# Designing an antibody Fv against biotin carboxyl carrier protein

Target, biotin carboxyl carrier protein from Bacillaceae: MLKPIHAIECAQNGTIEQVYIQKNSYVYEWERLFLVKTEDGKLIDVSIGASGHITEINVTAGDPINGKLPLALLQDDFVITGSD

Starting Fv, numbered sequentially along each chain: VH: EVQLQESGPGLVKPSETLSLTCTVSGDSISNGTWNWIRQPPGRALEWMGYILGSGQTYYSLSLRSRITISRDTSKNQYSLRLSSVTAADTAMYYCALIPRGRRELDYWGQGTTVTVSS VL: DIVLTQSPSSLSASVGDRVTITCRASESLDSRFGNRLHWFQQKPGKAPKLLIYLASTLQSGVPSRFSGSGSGTDFTLTISSLQPEDFATYYCQQSGTPLLTFGQGTKLEIK

Structure prediction before any mutation:
Amino acid sequence: MLKPIHAIECAQNGTIEQVYIQKNSYVYEWERLFLVKTEDGKLIDVSIGASGHITEINVTAGDPINGKLPLALLQDDFVITGSD
Amino acid sequence: EVQLQESGPGLVKPSETLSLTCTVSGDSISNGTWNWIRQPPGRALEWMGYILGSGQTYYSLSLRSRITISRDTSKNQYSLRLSSVTAADTAMYYCALIPRGRRELDYWGQGTTVTVSS
Amino acid sequence: DIVLTQSPSSLSASVGDRVTITCRASESLDSRFGNRLHWFQQKPGKAPKLLIYLASTLQSGVPSRFSGSGSGTDFTLTISSLQPEDFATYYCQQSGTPLLTFGQGTKLEIK
């Protein structure tokens, strides 16, 4: 089975306001994973359009972020079984 | 095989709260994305919102101030509450699984008509 | 919310015709996880039925005369040779964002 790893990223600079997930959490497509407070004070949700298990979390609440490193890693649970 | 069935009052007075329940069999509501979708007579389908197996909810922007979707995992049911209804809320209401991720979900209840009238 | 605009809103056609219905999204639906634009058929008094998902993948049990194509903001549903049972209303639906939306529908009637 092919199980890709996806990076959970936020392109904006800011600070982690909340972390909704834990290592090994199962998450659904578009589930809120993090809340980020941007430099201009706005709150944005971080999510991804894939489902699966969180294998790594690289941040905690209060951490500054600058878009250079992923906030977490997701192991995709979608299995491609058809022929191309 | 997943089966969904809507239930609740078919008539609601203006300004009151519309309340519907979807009973699910053949799978646990703790897994998946559980939608409410409505269709006024002769009109287009309107997605209202969903609840994830995790309990997180997402609502259409037009309904966000009036809608609550909740679940009762012990009964394998999820519910819709829509407050302050008007005649514009008269519609067929469906509970459903439809594509959100990459899966070809296509499970619908038979629908239940709710009329908002004095 | 992403607005989906279908064209035409209605049309009349004859059995055997090739029919094309378009869906235009207000924002791009391109994604590394596929184009999350789906097509449903709805007959009067019945719940919708999925025809095409991820823009171009045919749902199991759907006749091969149905096909879907497109990317970005522009998508089409094609019926290559219209049959009597194809007279219905067709909806596009997107899941490119957490907030799902349907197009306004296209009613296909017999000429």
């Amino acid at each position: 089975m092919l199980k890709p790893i996806h990076a959970i990223e936020c392109a904006q600079n800011g600070t982690i306001e909340q972390v909704y997930i834990q290592k090994n959490s199962y998450v659904y497509e578009w589930e809120r994973l993090f809340l980020v407070k941007t430099e201009d004070g706005k709150l944005i949700d971080v999510s991804i359009g894939a489902s699966g298990h969180i294998t790594e979390i690289n941040v905690t609440a209060g951490d500054p972020i600058n878009g250079k490193l992923p906030l977490a890693l997701l192991q995709d649970d979608f299995v491609i079984t058809g022929s191309d | 095989e997943v089966q969904l069935q809507e239930s609740g009052p078919g008539l609601v007075k203006p300004s009151e709260t519309l309340s519907l329940t979807c009973t699910v069999s053949g799978d646990s509501i703790s897994n998946g994305t559980w939608n409410w979708i409505r269709q006024p007579p002769g009109r287009a389908l309107e997605w209202m919102g969903y609840i994830l197996g995790s309990g997180q909810t997402y609502y259409s922007l037009s309904l966000r101030s009036r809608i609550t979707i909740s679940r009762d995992t012990s009964k394998n049911q999820y519910s819709l509450r829509l407050s302050s209804v008007t005649a514009a809320d008269t519609a067929m209401y469906y509970c459903a699984l439809i594509p959100r991720g990459r899966r070809e979900l296509d499970y619908w209840g038979q629908g239940t008509t709710v009329t908002v009238s004095s | 919310d992403i607005v989906l605009t279908q064209s035409p809103s209605s049309l009349s056609a004859s059995v055997g015709d090739r029919v094309t219905i378009t869906c235009r999204a207000s924002e791009s639906l391109d994604s590394r996880f596929g184009n999350r634009l789906h097509w449903f058929q709805q007959k009067p008094g019945k719940a919708p039925k999925l025809l095409i998902y991820l823009a171009s993948t045919l749902q199991s049990g759907v006749p091969s005369r149905f096909s879907g194509s497109g990317s970005g903001t522009d998508f089409t549903l094609t019926i290559s040779s219209l049959q009597p049972e194809d007279f219905a209303t067709y909806y596009c639906q997107q899941s490119g964002t957490p907030l799902l939306t349907f197009g306004q529908g296209t009613k296909l009637e017999i000429k």

All structures and binding effects here are computed and would need confirming by experiment.

## Design 1: light F33E

Problem: Is light F33E predicted to weaken or strengthen the binder's grip?

Solution: It weakens the predicted grip greatly. In CDR-L1, light Phe33 rests against target His6, Ile48, Gly49 and Ala50, whereas the glutamate variant has no reliable pose. A charge probably suits this largely nonpolar patch poorly.

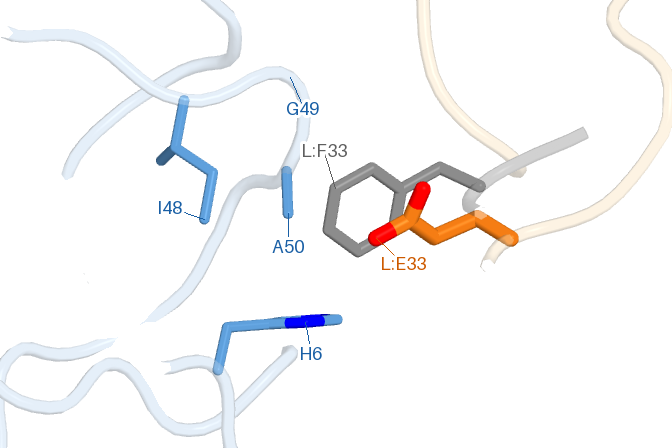
Light F33E, with the old side chain gray, the new one orange, and target His6, Ile48, Gly49 and Ala50 blue. Each close-up shows one of several predicted models, with close polar atoms joined by dashes; the text counts only contacts that most of the models share.

## Design 2: heavy L52R

Problem: Does binding survive heavy L52R intact?

Solution: No, it is predicted to weaken. Heavy Leu52 in CDR-H2 lies against target Tyr28 and Glu31. Arginine cannot be placed with confidence despite the nearby acid, suggesting that compact nonpolar packing matters more here than charge pairing.

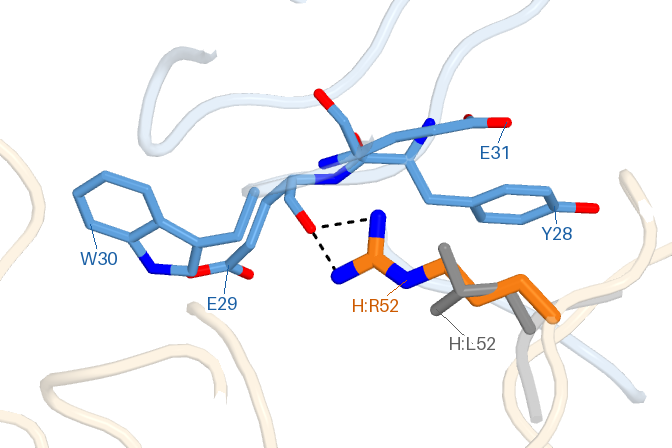
Heavy L52R with target Tyr28, Glu29, Trp30 and Glu31.

## Design 3: heavy Y58N

Problem: How does heavy Y58N affect affinity?

Solution: Predicted affinity increases greatly, and this becomes the running best. In CDR-H2, heavy Tyr58 hydrogen-bonds to the backbone of target Trp30. Asparagine bonds to target Arg32 instead, and the heavy Thr57 backbone gains a bond to that arginine too. The smaller amide may let this stretch settle against it.

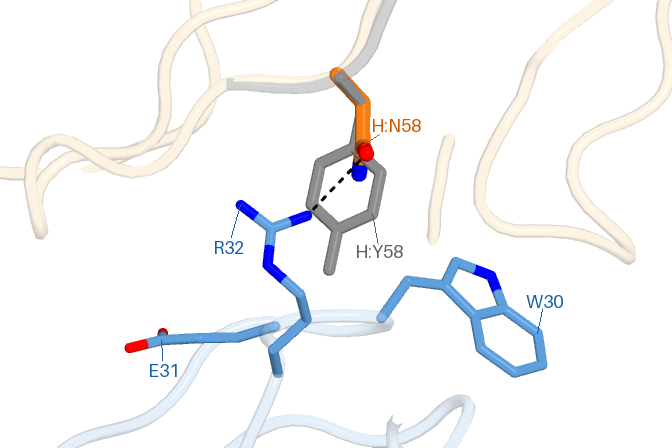
Heavy Y58N with target Trp30, Glu31 and Arg32.

## Design 4: heavy N31G

Problem: Is heavy N31G an improvement or a regression over the running best?

Solution: Neither; predicted binding is on par. Both residues at this CDR-H1 position only graze target Tyr28. Heavy Ser30 loses its backbone hydrogen bond to that tyrosine at no evident cost. Heavy Asn31 stays.

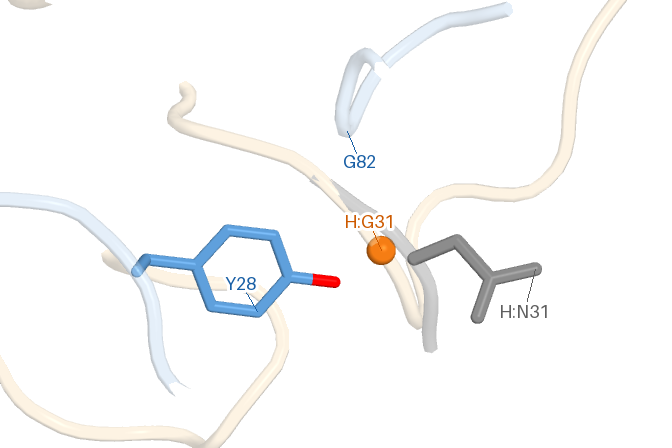
Heavy N31G with target Tyr28 and Gly82.

## Design 5: light T97S

Problem: Does light T97S weaken or strengthen the grip?

Solution: Neither, the modelled grip is essentially unchanged. Threonine and serine in CDR-L3 both just brush target Trp30, so the methyl group seems dispensable. The mutation is not kept.

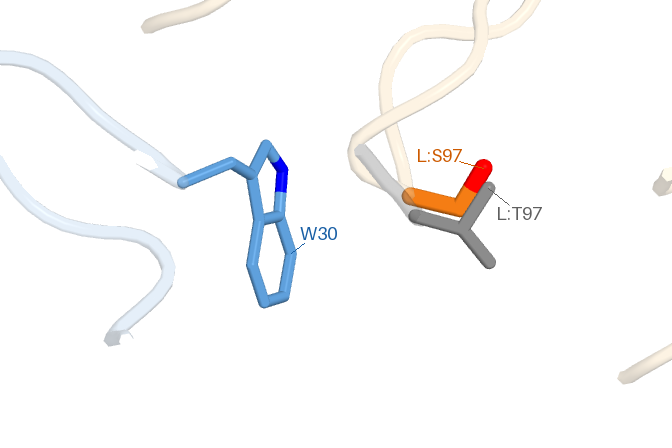
Light T97S with target Trp30.

## Design 6: heavy Q56M

Problem: Does binding survive heavy Q56M intact?

Solution: No, predicted binding weakens sharply. Heavy Gln56 in CDR-H2 packs against target Glu31 and Arg32 and hydrogen-bonds to the latter's backbone. Methionine keeps the packing but loses that bond, and the heavy Thr57 backbone bond to target Arg32 also disappears. Similar bulk apparently cannot replace the amide.

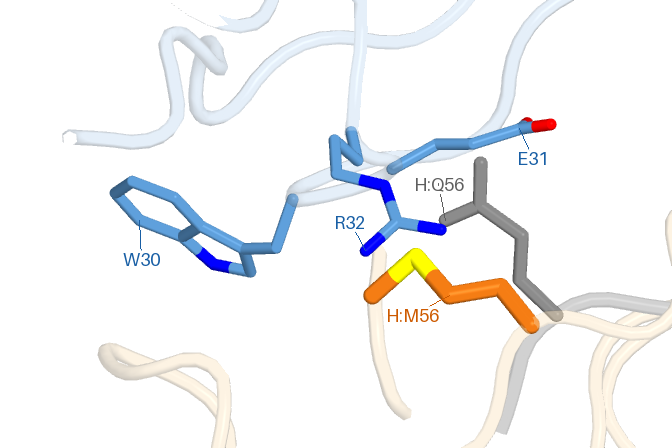
Heavy Q56M with target Trp30, Glu31 and Arg32.

## Design 7: heavy Q56R

Problem: What does heavy Q56R do to affinity?

Solution: Computed affinity decreases greatly. Glutamine's packing and hydrogen bond give way to an uncertain pose. Arginine's length, or its positive charge beside target Arg32, may be responsible.

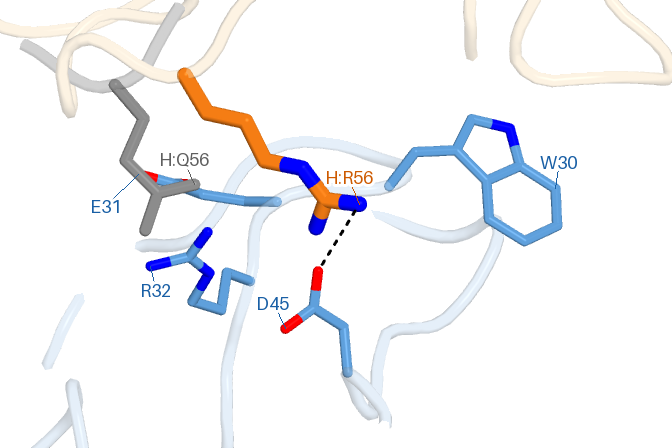
Heavy Q56R with target Trp30, Glu31, Arg32 and Asp45.

## Design 8: heavy R103H

Problem: Is heavy R103H an improvement or a regression?

Solution: Neither; it is predicted to bind on par. In CDR-H3, heavy Arg103 forms a salt bridge with target Asp77. Histidine hydrogen-bonds to target Glu29 instead, perhaps an even trade. The running best keeps arginine.

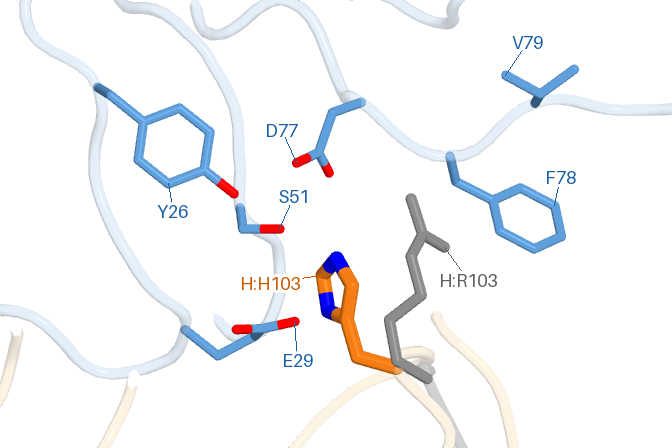
Heavy R103H with target Tyr26, Glu29, Ser51, Asp77, Phe78 and Val79.

## Design 9: light P98L

Problem: Does light P98L loosen or tighten the grip?

Solution: It loosens the predicted grip. Both residues pack against target Trp30, but with leucine, light Ser95 loses its backbone hydrogen bond to that tryptophan. Proline's rigid ring probably holds CDR-L3 in shape for this bond.

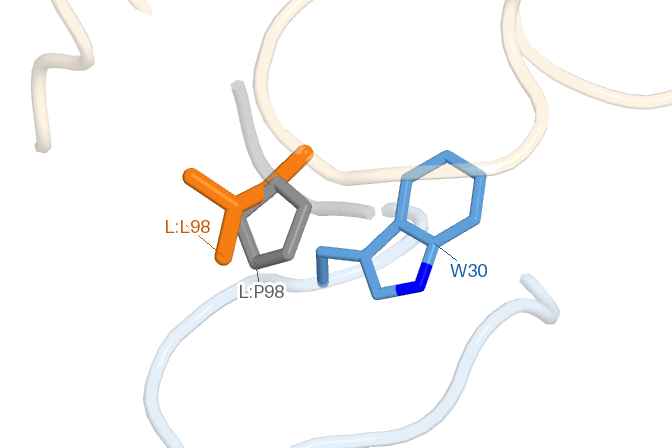
Light P98L with target Trp30.

## Design 10: heavy T57E

Problem: Does binding survive heavy T57E intact?

Solution: Yes, it is predicted to be about the same. This CDR-H2 position hydrogen-bonds to target Arg32 through its backbone, which glutamate also does. Heavy Thr57 stays.

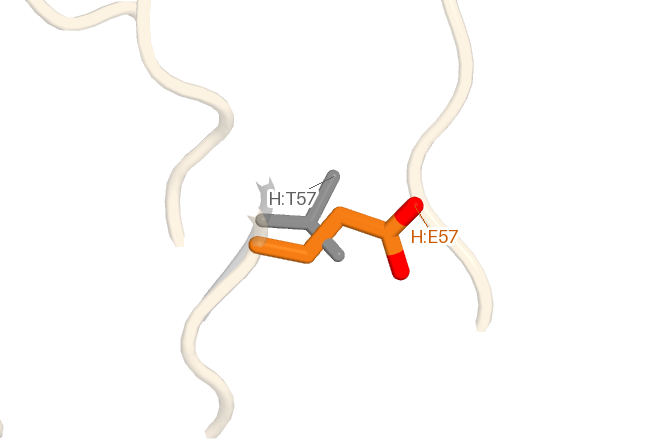
Heavy T57E, with no target residue close enough to draw.

## Design 11: light F33I

Problem: How does light F33I affect affinity?

Solution: Predicted affinity falls steeply. Phenylalanine covers target His6, Ile48, Gly49 and Ala50, while isoleucine yields no dependable pose. Together with the glutamate result, this suggests that the patch needs a broad, flat ring, and hydrophobicity alone is insufficient.

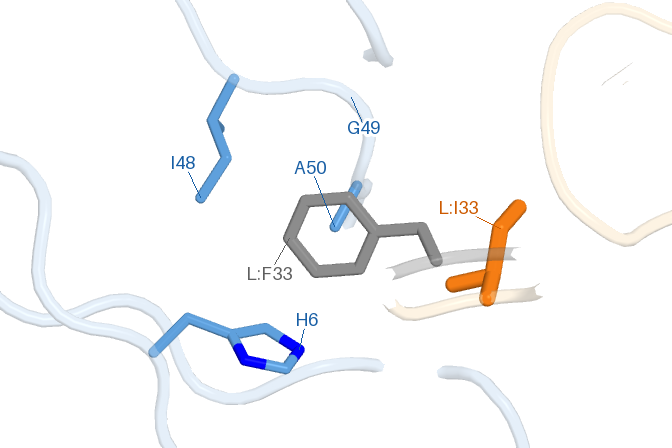
Light F33I laid onto the earlier design's pose, with target His6, Ile48, Gly49 and Ala50.

## Design 12: heavy N31V

Problem: Is heavy N31V an improvement or a regression?

Solution: Neither; modelled binding is on par. Valine, like asparagine and glycine, scarcely reaches target Tyr28, which may explain this position's tolerance. The running best is unchanged.

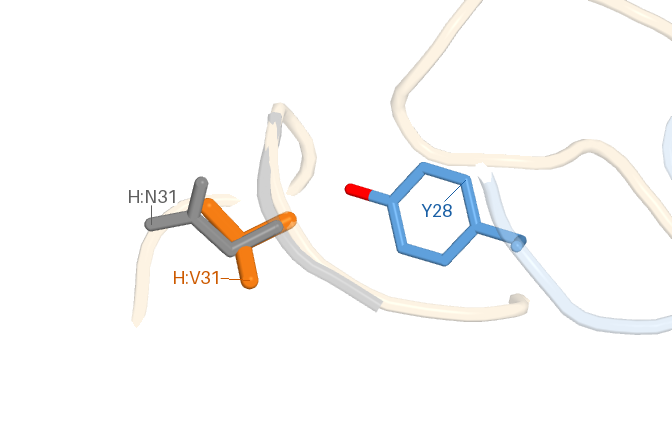
Heavy N31V with target Tyr28.

## Design 13: heavy Q56S

Problem: Does heavy Q56S weaken or strengthen the grip?

Solution: It weakens the predicted grip, though less than methionine or arginine. Serine hydrogen-bonds to target Arg32 but loses glutamine's packing against target Glu31 and Arg32. The position seems to reward a neutral hydrogen-bonding group with enough length to pack.

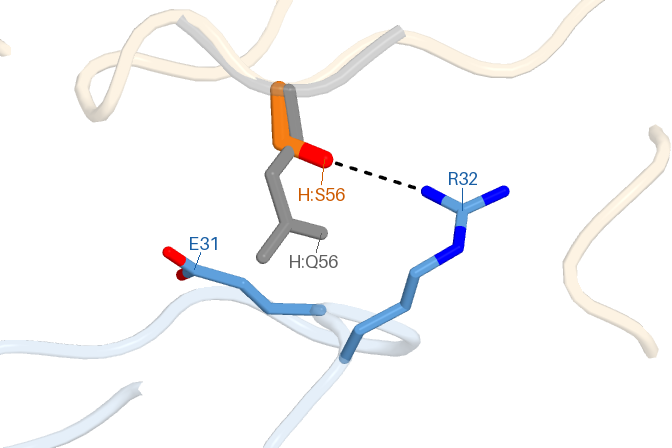
Heavy Q56S with target Glu31 and Arg32.

## Design 14: light G96Y

Problem: Does binding survive light G96Y intact?

Solution: No, it is expected to weaken. Both residues only skim target Trp30, so the contacts do not explain the loss. CDR-L3 may need glycine's small size or backbone freedom.

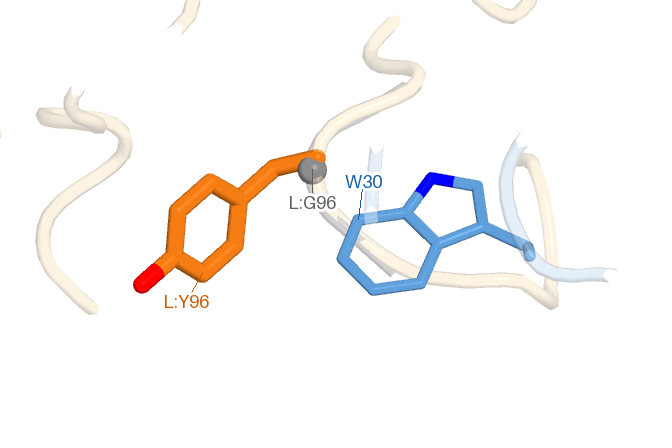
Light G96Y with target Trp30.

## Design 15: heavy G53L

Problem: What does heavy G53L do to affinity?

Solution: It has no discernible effect on predicted affinity. In CDR-H2, leucine packs against target Tyr28, which glycine hardly reaches. That tyrosine also gains packing from heavy Ser54, but loses it from heavy Leu52, along with backbone hydrogen bonds from heavy Ser30 and Gly32. Light Arg32 gains a bond to the target Ala7 backbone, and light Arg36 packs against target Gly49. Gains and losses apparently cancel, and glycine stays.

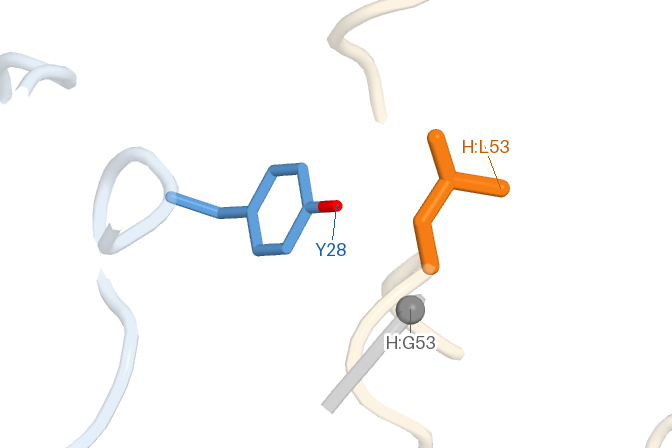
Heavy G53L with target Tyr28.

## Design 16: heavy S30Q

Problem: Is heavy S30Q an improvement or a regression?

Solution: Neither; computed binding is level. The backbone hydrogen bond from this CDR-H1 position to target Tyr28 fades to a glancing contact, again suggesting that it contributes little. The mutation is not kept.

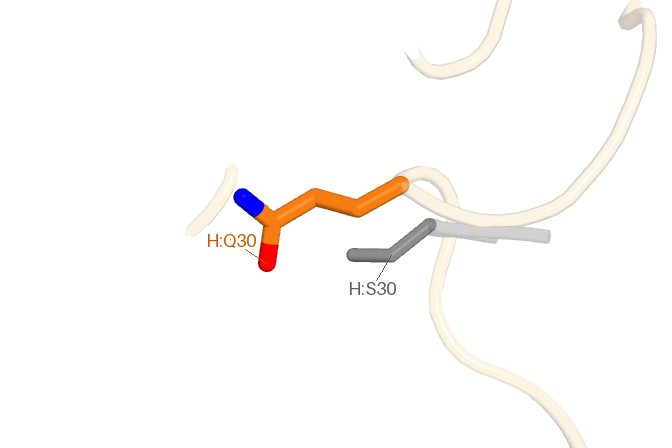
Heavy S30Q, with no target residue near enough to show.

## Design 17: light R32K

Problem: Does light R32K weaken or strengthen the grip?

Solution: Neither, the predicted grip is essentially unchanged. In CDR-L1, arginine brushes target Ala7 and Ile48, and lysine brushes target His6. The charge is conserved and the contacts are marginal either way. Light Arg32 stays.

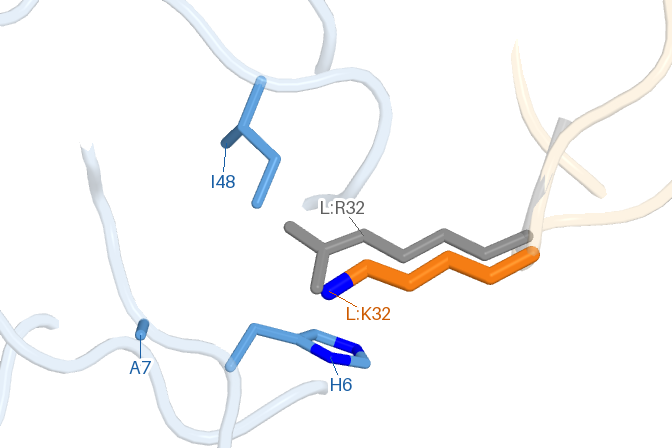
Light R32K with target His6, Ala7 and Ile48.

## Design 18: heavy E104L

Problem: Does binding survive heavy E104L intact?

Solution: Yes, and it is predicted to improve greatly, giving a new running best. Neither residue at this CDR-H3 position contacts the target steadily, but the pose shifts. Heavy Arg100 gives up its packing and salt bridge with target Glu29 and lies against target Tyr26, which also gains a hydrogen bond from the heavy Gly101 backbone. Heavy Arg103 now packs against target Glu29, while heavy Arg102 loses its salt bridge with target Asp76. The benefit appears indirect: replacing an acid beside these arginines may let the loop fit the acidic target surface better.

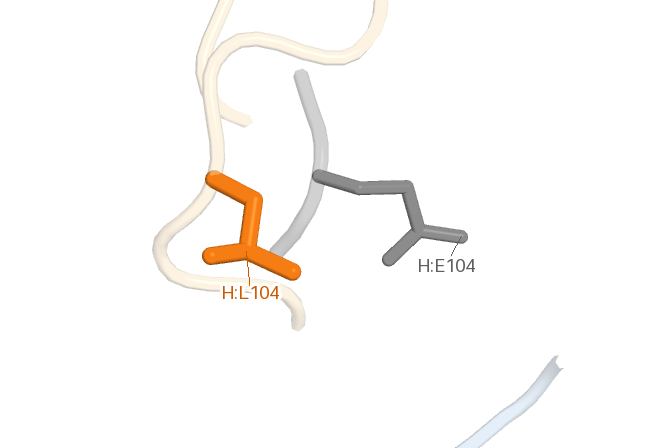
Heavy E104L, with no target residue close enough to draw.

## What the predictions favor

The best design overall is heavy Y58N + E104L, predicted to bind far better than the start: VH: EVQLQESGPGLVKPSETLSLTCTVSGDSISNGTWNWIRQPPGRALEWMGYILGSGQTNYSLSLRSRITISRDTSKNQYSLRLSSVTAADTAMYYCALIPRGRRLLDYWGQGTTVTVSS VL: DIVLTQSPSSLSASVGDRVTITCRASESLDSRFGNRLHWFQQKPGKAPKLLIYLASTLQSGVPSRFSGSGSGTDFTLTISSLQPEDFATYYCQQSGTPLLTFGQGTKLEIK

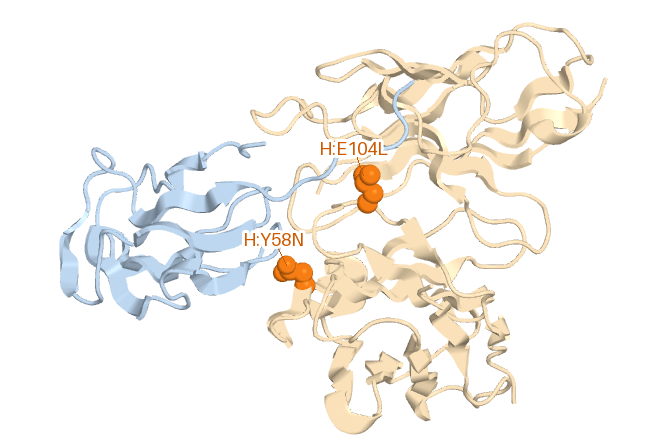
The final complex, with the target pale blue, the binder pale orange and the side chains changed by heavy Y58N + E104L as orange spheres.

Around target Glu31 and Arg32, the predictions favor neutral amides at heavy 56 and 58, with leucine at heavy 52 against target Tyr28 and Glu31. They favor phenylalanine's ring at light 33 over target His6 and Ile48 to Ala50, and light Gly96 and Pro98 in the loop beside target Trp30.

In CDR-H3, they prefer leucine to glutamate at heavy 104. In the confidently modelled final interface, heavy Arg103 forms salt bridges with target Asp76 and Asp77, heavy Arg102 hydrogen-bonds to target Val79 and Thr81, and light Tyr53 and Leu54 pack against target Phe78. Histidine at heavy 103 is tolerated in the earlier pose but untested in this one.

Heavy 30, 31, 53 and 57 and light 32 and 97 accept the mutations tried without predicted gain. The predictions argue against removing the ring at light 33, placing arginine at heavy 52 or 56, giving up the amide at heavy 56, or adding bulk at light 96 or 98.